Substitutions in a minibinder against ketosteroid isomerase

The starting design was a 92-residue minibinder that sat against a bacterial ketosteroid isomerase through its second and third helices and a nearby loop. All structures and outcomes described here were predicted by a structural model and have not been checked by experiment.

Target sequence: MPIREDQVRNIFAALSSGQPEKFFEHVADNVNWLVLGTHPLAGEYKSKREFREATFAKLTPLFPNGLRLYTREVLVAGDRAAVELYANATAKSGLRFNNEYCWICRFAAGRIVDVRAYLDSALVQKLIDSSNQ

Starting design: RFNRNLSNRQQRQQAQQALQEAMRRIRELARQARRAGGVSPNGATQEDFPAAYQMIAEAEQKLEESGDDVAELIESAIATLEIVYDFFFPND

Folding the sequences together gives this model.
Amino acid sequence: MPIREDQVRNIFAALSSGQPEKFFEHVADNVNWLVLGTHPLAGEYKSKREFREATFAKLTPLFPNGLRLYTREVLVAGDRAAVELYANATAKSGLRFNNEYCWICRFAAGRIVDVRAYLDSALVQKLIDSSNQ
Amino acid sequence: RFNRNLSNRQQRQQAQQALQEAMRRIRELARQARRAGGVSPNGATQEDFPAAYQMIAEAEQKLEESGDDVAELIESAIATLEIVYDFFFPND
Repeated sequence: MPIREDQVRNIFAALSSGQPEKFFEHVADNVNWLVLGTHPLAGEYKSKREFREATFAKLTPLFPNGLRLYTREVLVAGDRAAVELYANATAKSGLRFNNEYCWICRFAAGRIVDVRAYLDSALVQKLIDSSNQ
Repeated sequence: RFNRNLSNRQQRQQAQQALQEAMRRIRELARQARRAGGVSPNGATQEDFPAAYQMIAEAEQKLEESGDDVAELIESAIATLEIVYDFFFPND
């Protein structure tokens, strides 16, 4: 069944409102999540747990006021959506983390089953370098 | 729909029964699609039925294997049911 833009926006609204657990209810346990780039968080993660441990769990402590992802644009085609997201937060190191993303998501039975995540690799590298100081 | 005044054991049984009922309804929808020339009444595609079967089976298994954190697993099963019903039976 084709995914609708309003369905995608409703799912991603949980990330904008600081409710990541609600967002992850819409992610399959065995999701394949490819984080692109050469930065330290890049990799292919083969479950929801693996992805969250490798990314959200490592990033969350760096943002005392929270890290939210806001939706810029959603383009839908069949069972896929391209979701443009951005962050607008300040890390505890003082680094302004205004990162930009495009996640290519595939859906089945109302859940995300595959993600290919494009993002600003340089800013992620900067974030990691600044937190190691 | 879900009676949250029940004990955790009774709520677990209610969630298990609802997952079984969702599975039966989705399998019936798949049979109707086959009789109608392969088109589901709700527009579900070939990948949606196996994904739903897996989703429900995972929730059932977690409830059967659970120990101390039954309340969290009951809420997870309810979220699974909401996603499945919104997708396959939006008019319920």

The binder covered the target's N-terminus and its segment from Arg106 to Arg111, where a short loop at Ala109 and Gly110 joins two strands. Binder Thr45, in the loop before helix 2, hydrogen-bonded to the backbone of target Met1. Along helix 2, Glu47, Glu58 and Lys62 formed salt bridges with target Arg106, Arg111 and Asp29, respectively, although Glu47 also lay near the like-charged Asp79 and Glu58 near Asp29. Binder Asp48 hydrogen-bonded to the backbone of target Met1 and Ala109, while Ala51 rested on target Ala108 and Met55 on Arg111. From helix 3, Ala79 packed against target Glu25, Ile83 against His26, Gly110 and Arg111, and Phe87 against Met1 and Ala109.

Each step applied substitutions to the running best and was compared with it. Substituted residues always belong to the binder.

Step 1. With Asn42→Leu and Ile83→Ala, the design scored far below the starting design. Loop residue Asn42 had only grazed target Met1, whereas Ile83 in helix 3 had packed against target His26, Gly110 and Arg111. The model could not place the variant with confidence. Shrinking isoleucine to a methyl group may have removed needed packing, but the two substitutions could not be judged separately.

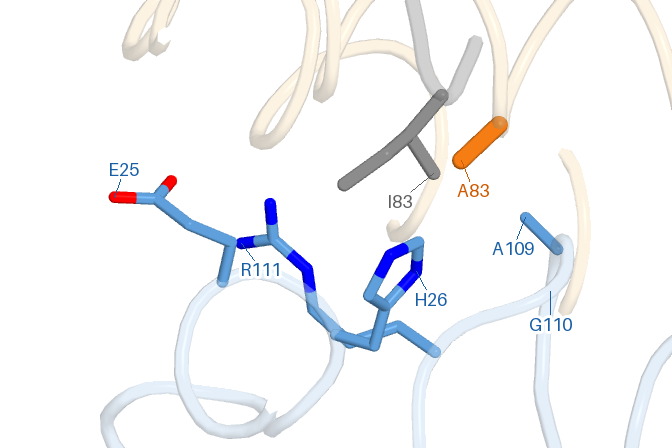
Ile83→Ala near target His26, Gly110 and Arg111, with the old side chain in gray, the new one in orange and target residues in blue. The close-ups each come from a single predicted structure, whose polar contacts are dashed; the discussion ignores those that don't recur across predictions.

Step 2. Ala44→Phe together with Phe87→Ser made the design much less likely to bind, by the model. Ala44 in the loop had made only slight contact with target Met1, and the ring of Phe87 in helix 3 had covered Met1 and Ala109. No reliable arrangement of the complex emerged. Either the loss of that nonpolar ring or the new bulk in the loop could have been responsible.

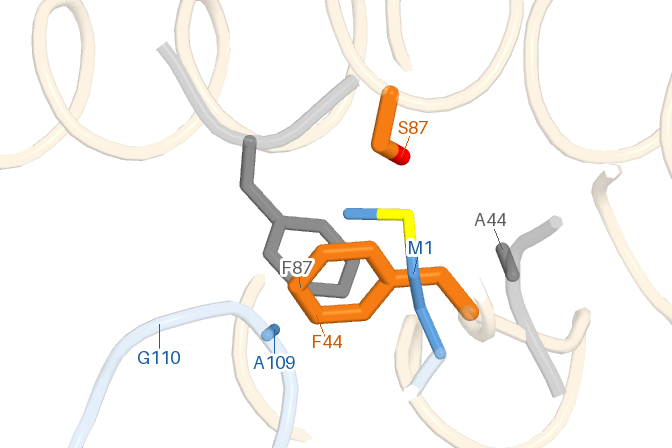
Phe87→Ser and Ala44→Phe near target Met1, Ala109 and Gly110, with the variant overlaid on the earlier design's pose.

Step 3. Met55→Ile was predicted to improve binding. The methionine in helix 2 had lain against target Arg111, and isoleucine reached both Arg111 and Ala109. Its compact, branched side chain may have fitted this surface better than the long, flexible methionine. The gain came even though binder Thr45 lost its hydrogen bond to Met1, Lys62 its salt bridge with Asp29, and Ala79 its packing on Glu25. This variant became the running best.

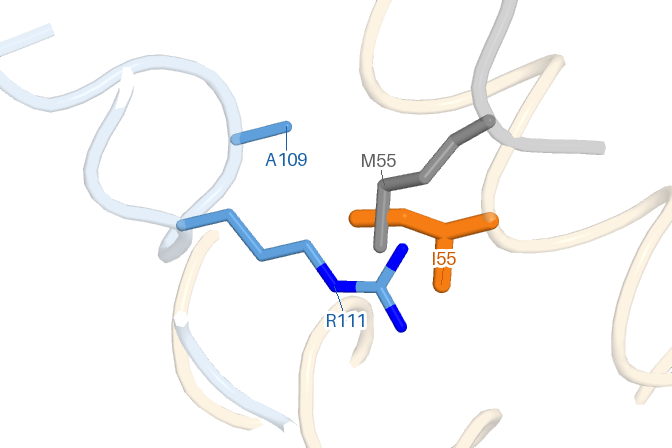
Met55→Ile beside target Ala109 and Arg111.

Step 4. The pair Glu47→Lys and Ile83→Ser was expected to hurt badly. Glu47 in helix 2 had formed a salt bridge with target Arg106 and packed on Ala108, and Ile83 had provided nonpolar contact around His26 and Gly110. The variant's position on the target was uncertain. Lysine might have suited the nearby target Asp79 but would repel Arg106, and serine offers little packing surface, so both substitutions were plausible causes.

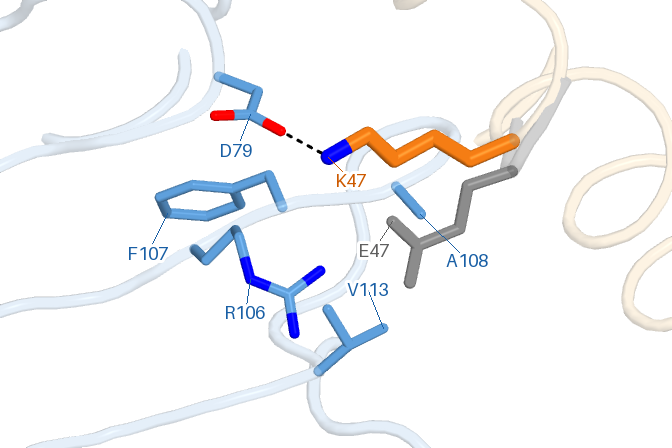
Glu47→Lys among target Asp79, Arg106 and Ala108.

Step 5. Phe88→Met was predicted to be very harmful. Phe88 in helix 3 had packed against target Ala109, and with methionine there the model found no convincing placement for the binder. Both side chains are large and nonpolar, and that lone contact did not explain so large a drop.

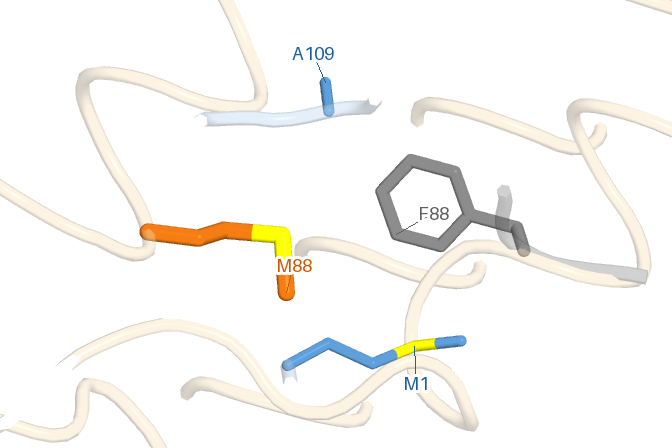
Phe88→Met near target Met1 and Ala109, shown on the earlier design's pose.

Step 6. After Pro90→Lys, the design scored far below the running best. Pro90, in the loop following helix 3, had rested against target Arg4, while the lysine variant could not be positioned reliably. The substitution may have put a positive charge too near that arginine, or loosened a backbone that proline had restrained.

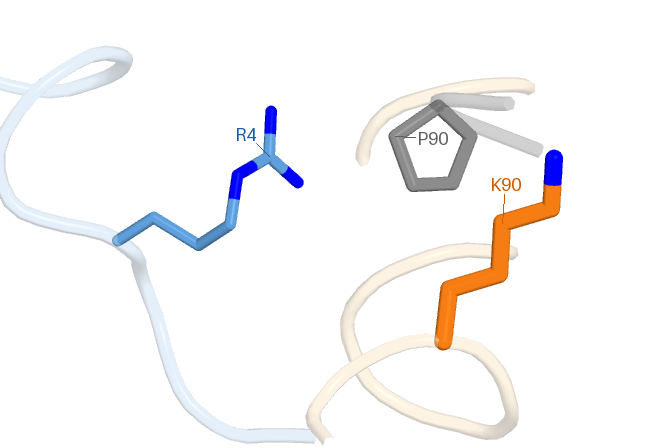
Pro90→Lys next to target Arg4, superimposed on the earlier design's pose.

Step 7. Val70→Asp made the design more likely to bind, by the model. Neither residue at this loop position made lasting contact with the target, so the interface contacts did not account for the gain. Aspartate often suits exposed turns better than valine, and an indirect effect on the binder's own fold was possible. Asp70 joined Ile55 in the running best.

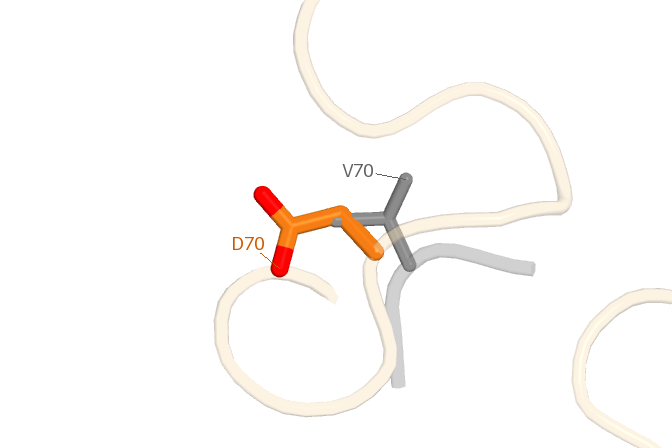
Val70→Asp, with no target residue close enough to be drawn.

Step 8. Ile55→Leu was predicted to impair binding severely. Leucine still packed against target Ala109 and Arg111, as isoleucine had, although binder Ile83 lost its contact with Arg111. Because the two side chains are isomers, the result pointed to shape rather than size. Isoleucine branches at the carbon next to the backbone, whereas leucine branches farther out and may have disturbed the fit of its neighbors.

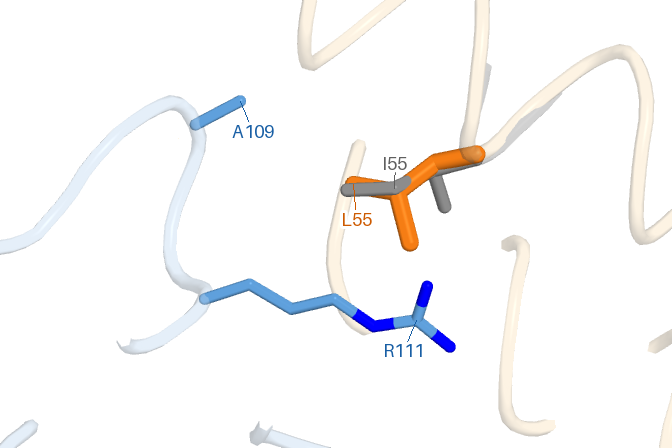
Ile55→Leu against target Ala109 and Arg111.

Step 9. Ile83→Asn was expected to hurt. Isoleucine's packing against target His26, Gly110 and Arg111 gave way to a hydrogen bond with His26, and binder Ala44 settled onto Met1. The polar contact apparently did not repay the lost nonpolar surface. This substitution tested position 83 alone, and it agreed with the paired substitutions in steps 1 and 4.

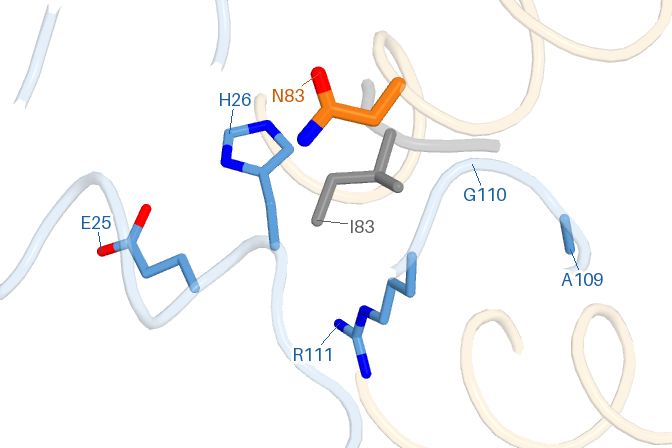
Ile83→Asn near target His26, Gly110 and Arg111.

Step 10. Asn42→Gln was predicted to be harmless, with no clear benefit. Asparagine had brushed target Met1, and the longer glutamine brushed both Met1 and Pro2, while binder Ala44 gained packing on Met1. Exchanging one amide for another at the rim of the interface seemed to matter little, and Asn42 was retained.

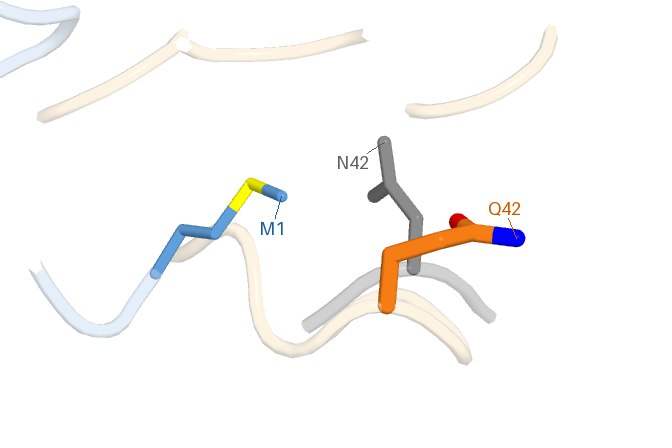
Asn42→Gln beside target Met1.

Step 11. The Ala52→Leu variant scored far below the running best. Ala52 in helix 2 had lain just within reach of target Ala109, and leucine packed directly on it. In exchange, binder Ile55 lost contact with Ala109, Ile83 with Gly110, and Phe87 with Ile3. The larger side chain probably acted as a wedge, making its own contact while holding other residues off the target.

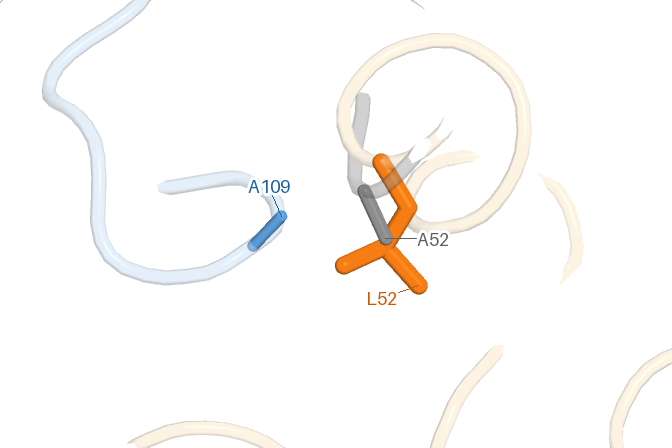
Ala52→Leu facing target Ala109.

Step 12. Combining Gly43→Leu with Glu58→Gln was predicted to impair binding. In the loop, Gly43 had formed a backbone-to-backbone hydrogen bond with target Met1, which leucine only grazed. In helix 2, the salt bridge from Glu58 to target Arg111 was replaced by hydrogen bonds from glutamine to Asp29 and Arg111. The loop may have needed glycine's conformational freedom, or the neutral amide may have held the arginine less well; the pair did not reveal which.

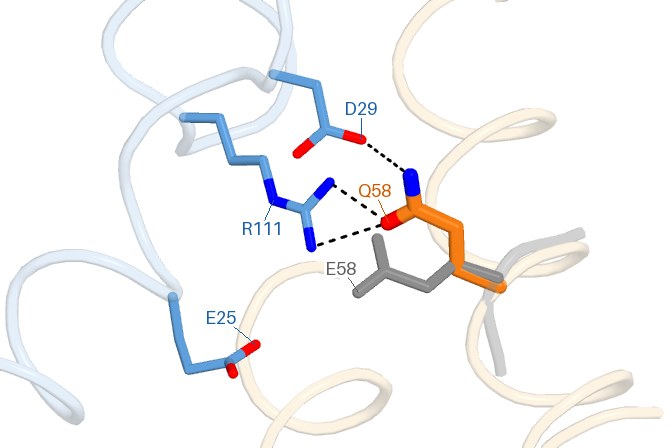
Glu58→Gln near target Glu25, Asp29 and Arg111.

Step 13. By the model, Phe88→Ile left the design less likely to bind. Phenylalanine had packed on target Ala109, but isoleucine kept no persistent contact with the target. Binder Ile83 also came away from Arg111 and Phe87 from Ile3, while Glu47 no longer lay close to Asp79. The shorter side chain probably lacked the reach needed at this position.

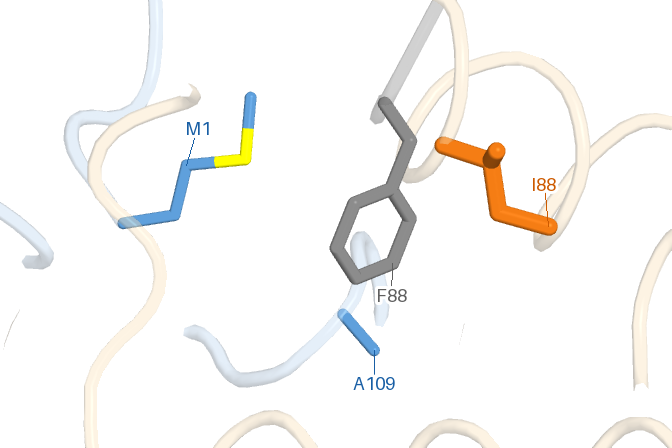
Phe88→Ile near target Met1 and Ala109.

Step 14. Glu58→Tyr was predicted to be strongly harmful. Glutamate had paired with target Arg111, and the tyrosine variant had no dependable placement on the target. Tyrosine both removed the negative charge and added a bulky ring. Taken with step 12, this suggested that the site favored an acidic side chain despite the nearby target Asp29.

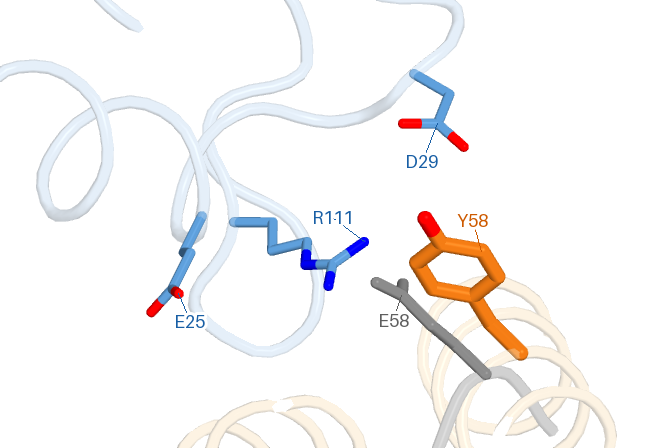
Glu58→Tyr near target Glu25, Asp29 and Arg111.

Step 15. With Thr80→Asn and Phe88→Met, both in helix 3, the design scored above the running best. Asn80 only skimmed target Arg111, as threonine had, and Met88 kept the packing on Ala109. The surrounding contacts shifted: binder Phe87 gained target Gln7 and Ile11 while leaving Met1, and Asp48 gained packing on Met1. Binder Ile83 lost Arg111, and Pro90 lost Arg4. Phe88→Met alone had fared very poorly in step 5, before Asp70 or Asn80 was present, so its effect appeared to depend on context, and neither substitution could be credited alone. Both were carried forward.

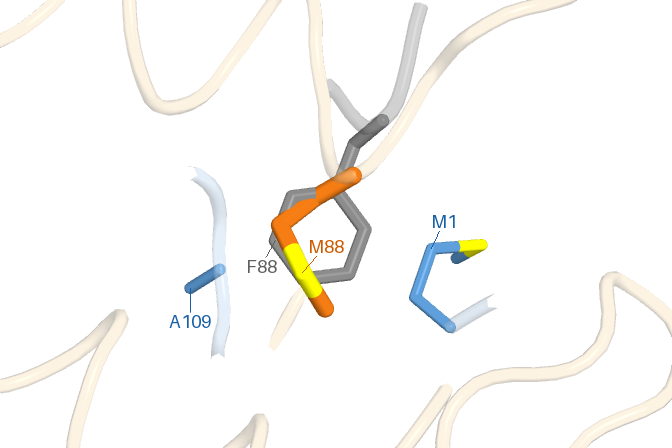
Phe88→Met beside target Met1 and Ala109.

Step 16. Ile83→Arg was expected to hurt a great deal. Isoleucine had packed on target His26 and Gly110. Arginine formed a salt bridge with Glu25 and both hydrogen-bonded to and packed on His26, but it left Gly110 and brought its positive charge near Arg111. The backbone hydrogen bond from binder Gly43 to Met1 also disappeared. As with asparagine, new polar contacts seemed a poor replacement for a close nonpolar fit.

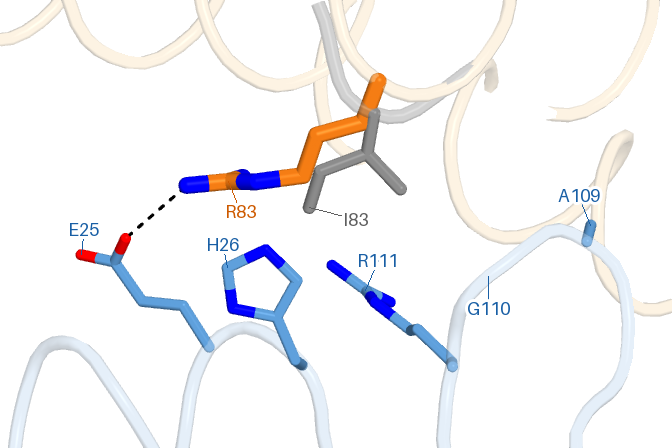
Ile83→Arg among target Glu25, His26, Gly110 and Arg111.

Step 17. Asp86→Arg scored about level with the running best. Asp86 in helix 3 had made a backbone hydrogen bond to target Gln7, which the arginine contacted only lightly. That the charge could be reversed with so little effect suggested that this side chain contributed little. Asp86 was kept.

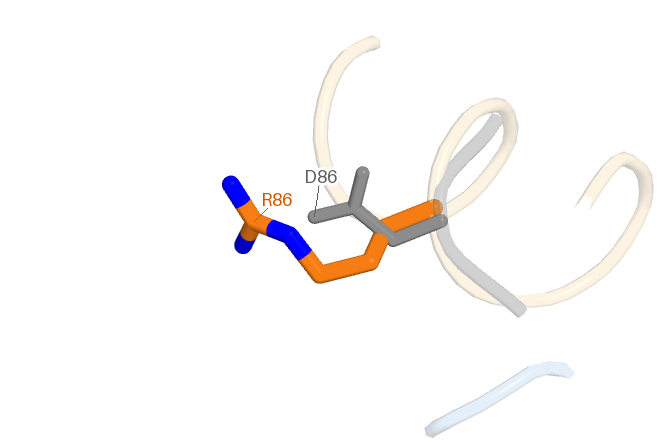
Asp86→Arg, with no target residue near enough to appear.

Step 18. Thr45→Gln was predicted to impair binding sharply. In the running best, this loop threonine made only marginal contact with target Met1, and glutamine brushed Met1 and Asp79. Binder Asn80 gained a hydrogen bond to Arg111, but Gly43 lost its backbone bond to Met1, Glu47 its packing on Ala108, and Phe87 its packing on Ile11. Threonine often caps the start of a helix, so it may have mattered mainly for shaping the loop that leads into helix 2.

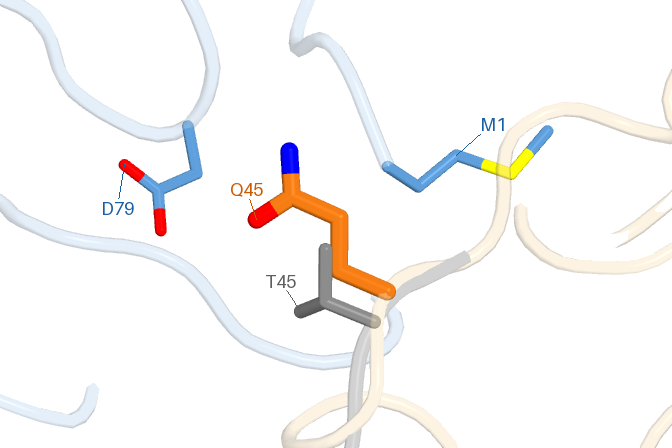
Thr45→Gln near target Met1 and Asp79.

Step 19. Together, Ile55→Val and Asp86→Glu were predicted to be neutral. Valine kept the packing on target Arg111 but not on Ala109, Glu86 made only light contact with Gln7 in place of the backbone hydrogen bond, and binder Met88 gained contact with Met1. Valine shares isoleucine's branch next to the backbone, which may explain why it was tolerated in this pair when leucine alone had not been. The running best was unchanged.

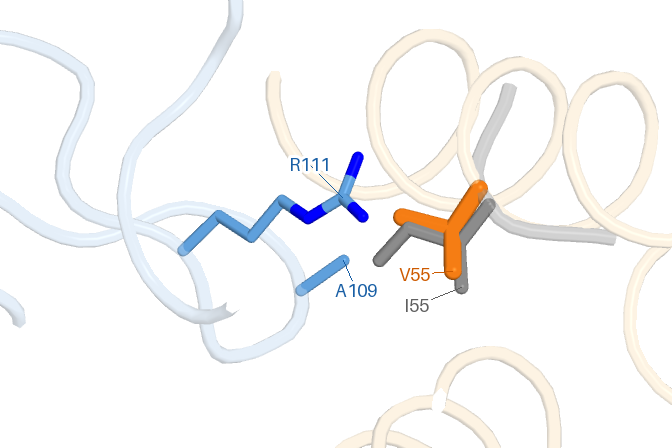
Ile55→Val beside target Ala109 and Arg111.

The best design overall came from step 15 and carried Met55→Ile, Val70→Asp, Thr80→Asn and Phe88→Met. It scored far above the starting design, and the model placed its interface with confidence.

Final design: RFNRNLSNRQQRQQAQQALQEAMRRIRELARQARRAGGVSPNGATQEDFPAAYQIIAEAEQKLEESGDDDAELIESAIANLEIVYDFMFPND

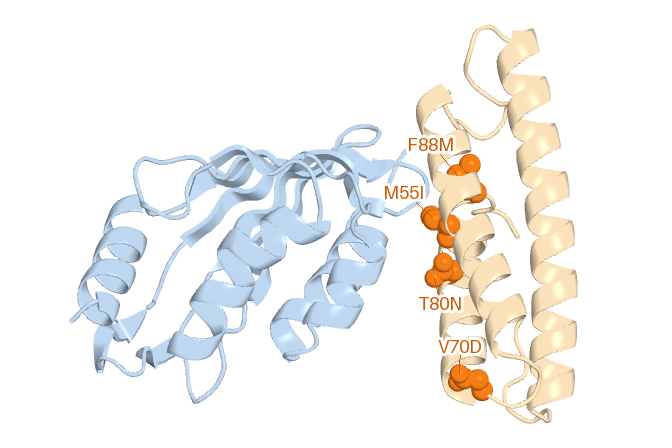
The whole final complex, with the target in pale blue, the binder in pale orange and side chains that differ from the start as orange spheres.

For this target, the predictions favored close nonpolar packing around its Ala108 to Arg111 segment. On the binder, that meant a β-branched residue at 55, preferably isoleucine, small residues at 51 and 52, and isoleucine at 83 against target His26 and Gly110. Phe87 covered target Ile3, Gln7, Ile11, Ala109 and Gly110, and position 88 needed enough length to reach Ala109, with methionine favored only alongside Asp70 and Asn80.

Around this core, the favored design used Glu47 and Glu58 to pair with target Arg106 and Arg111, and Gly43 and Asp48 to hydrogen-bond to the backbone of target Met1. Positions 43, 47 and 87 were changed only in pairs, and 48 and 51 not at all, so their roles were inferred largely from contacts. Position 86 tolerated either charge, and 42 accepted either amide. The predictions argued against leucine at 52 or 55, polar or charged residues at 83, tyrosine at 58, isoleucine at 88, and replacing Thr45 with glutamine or Pro90 with lysine.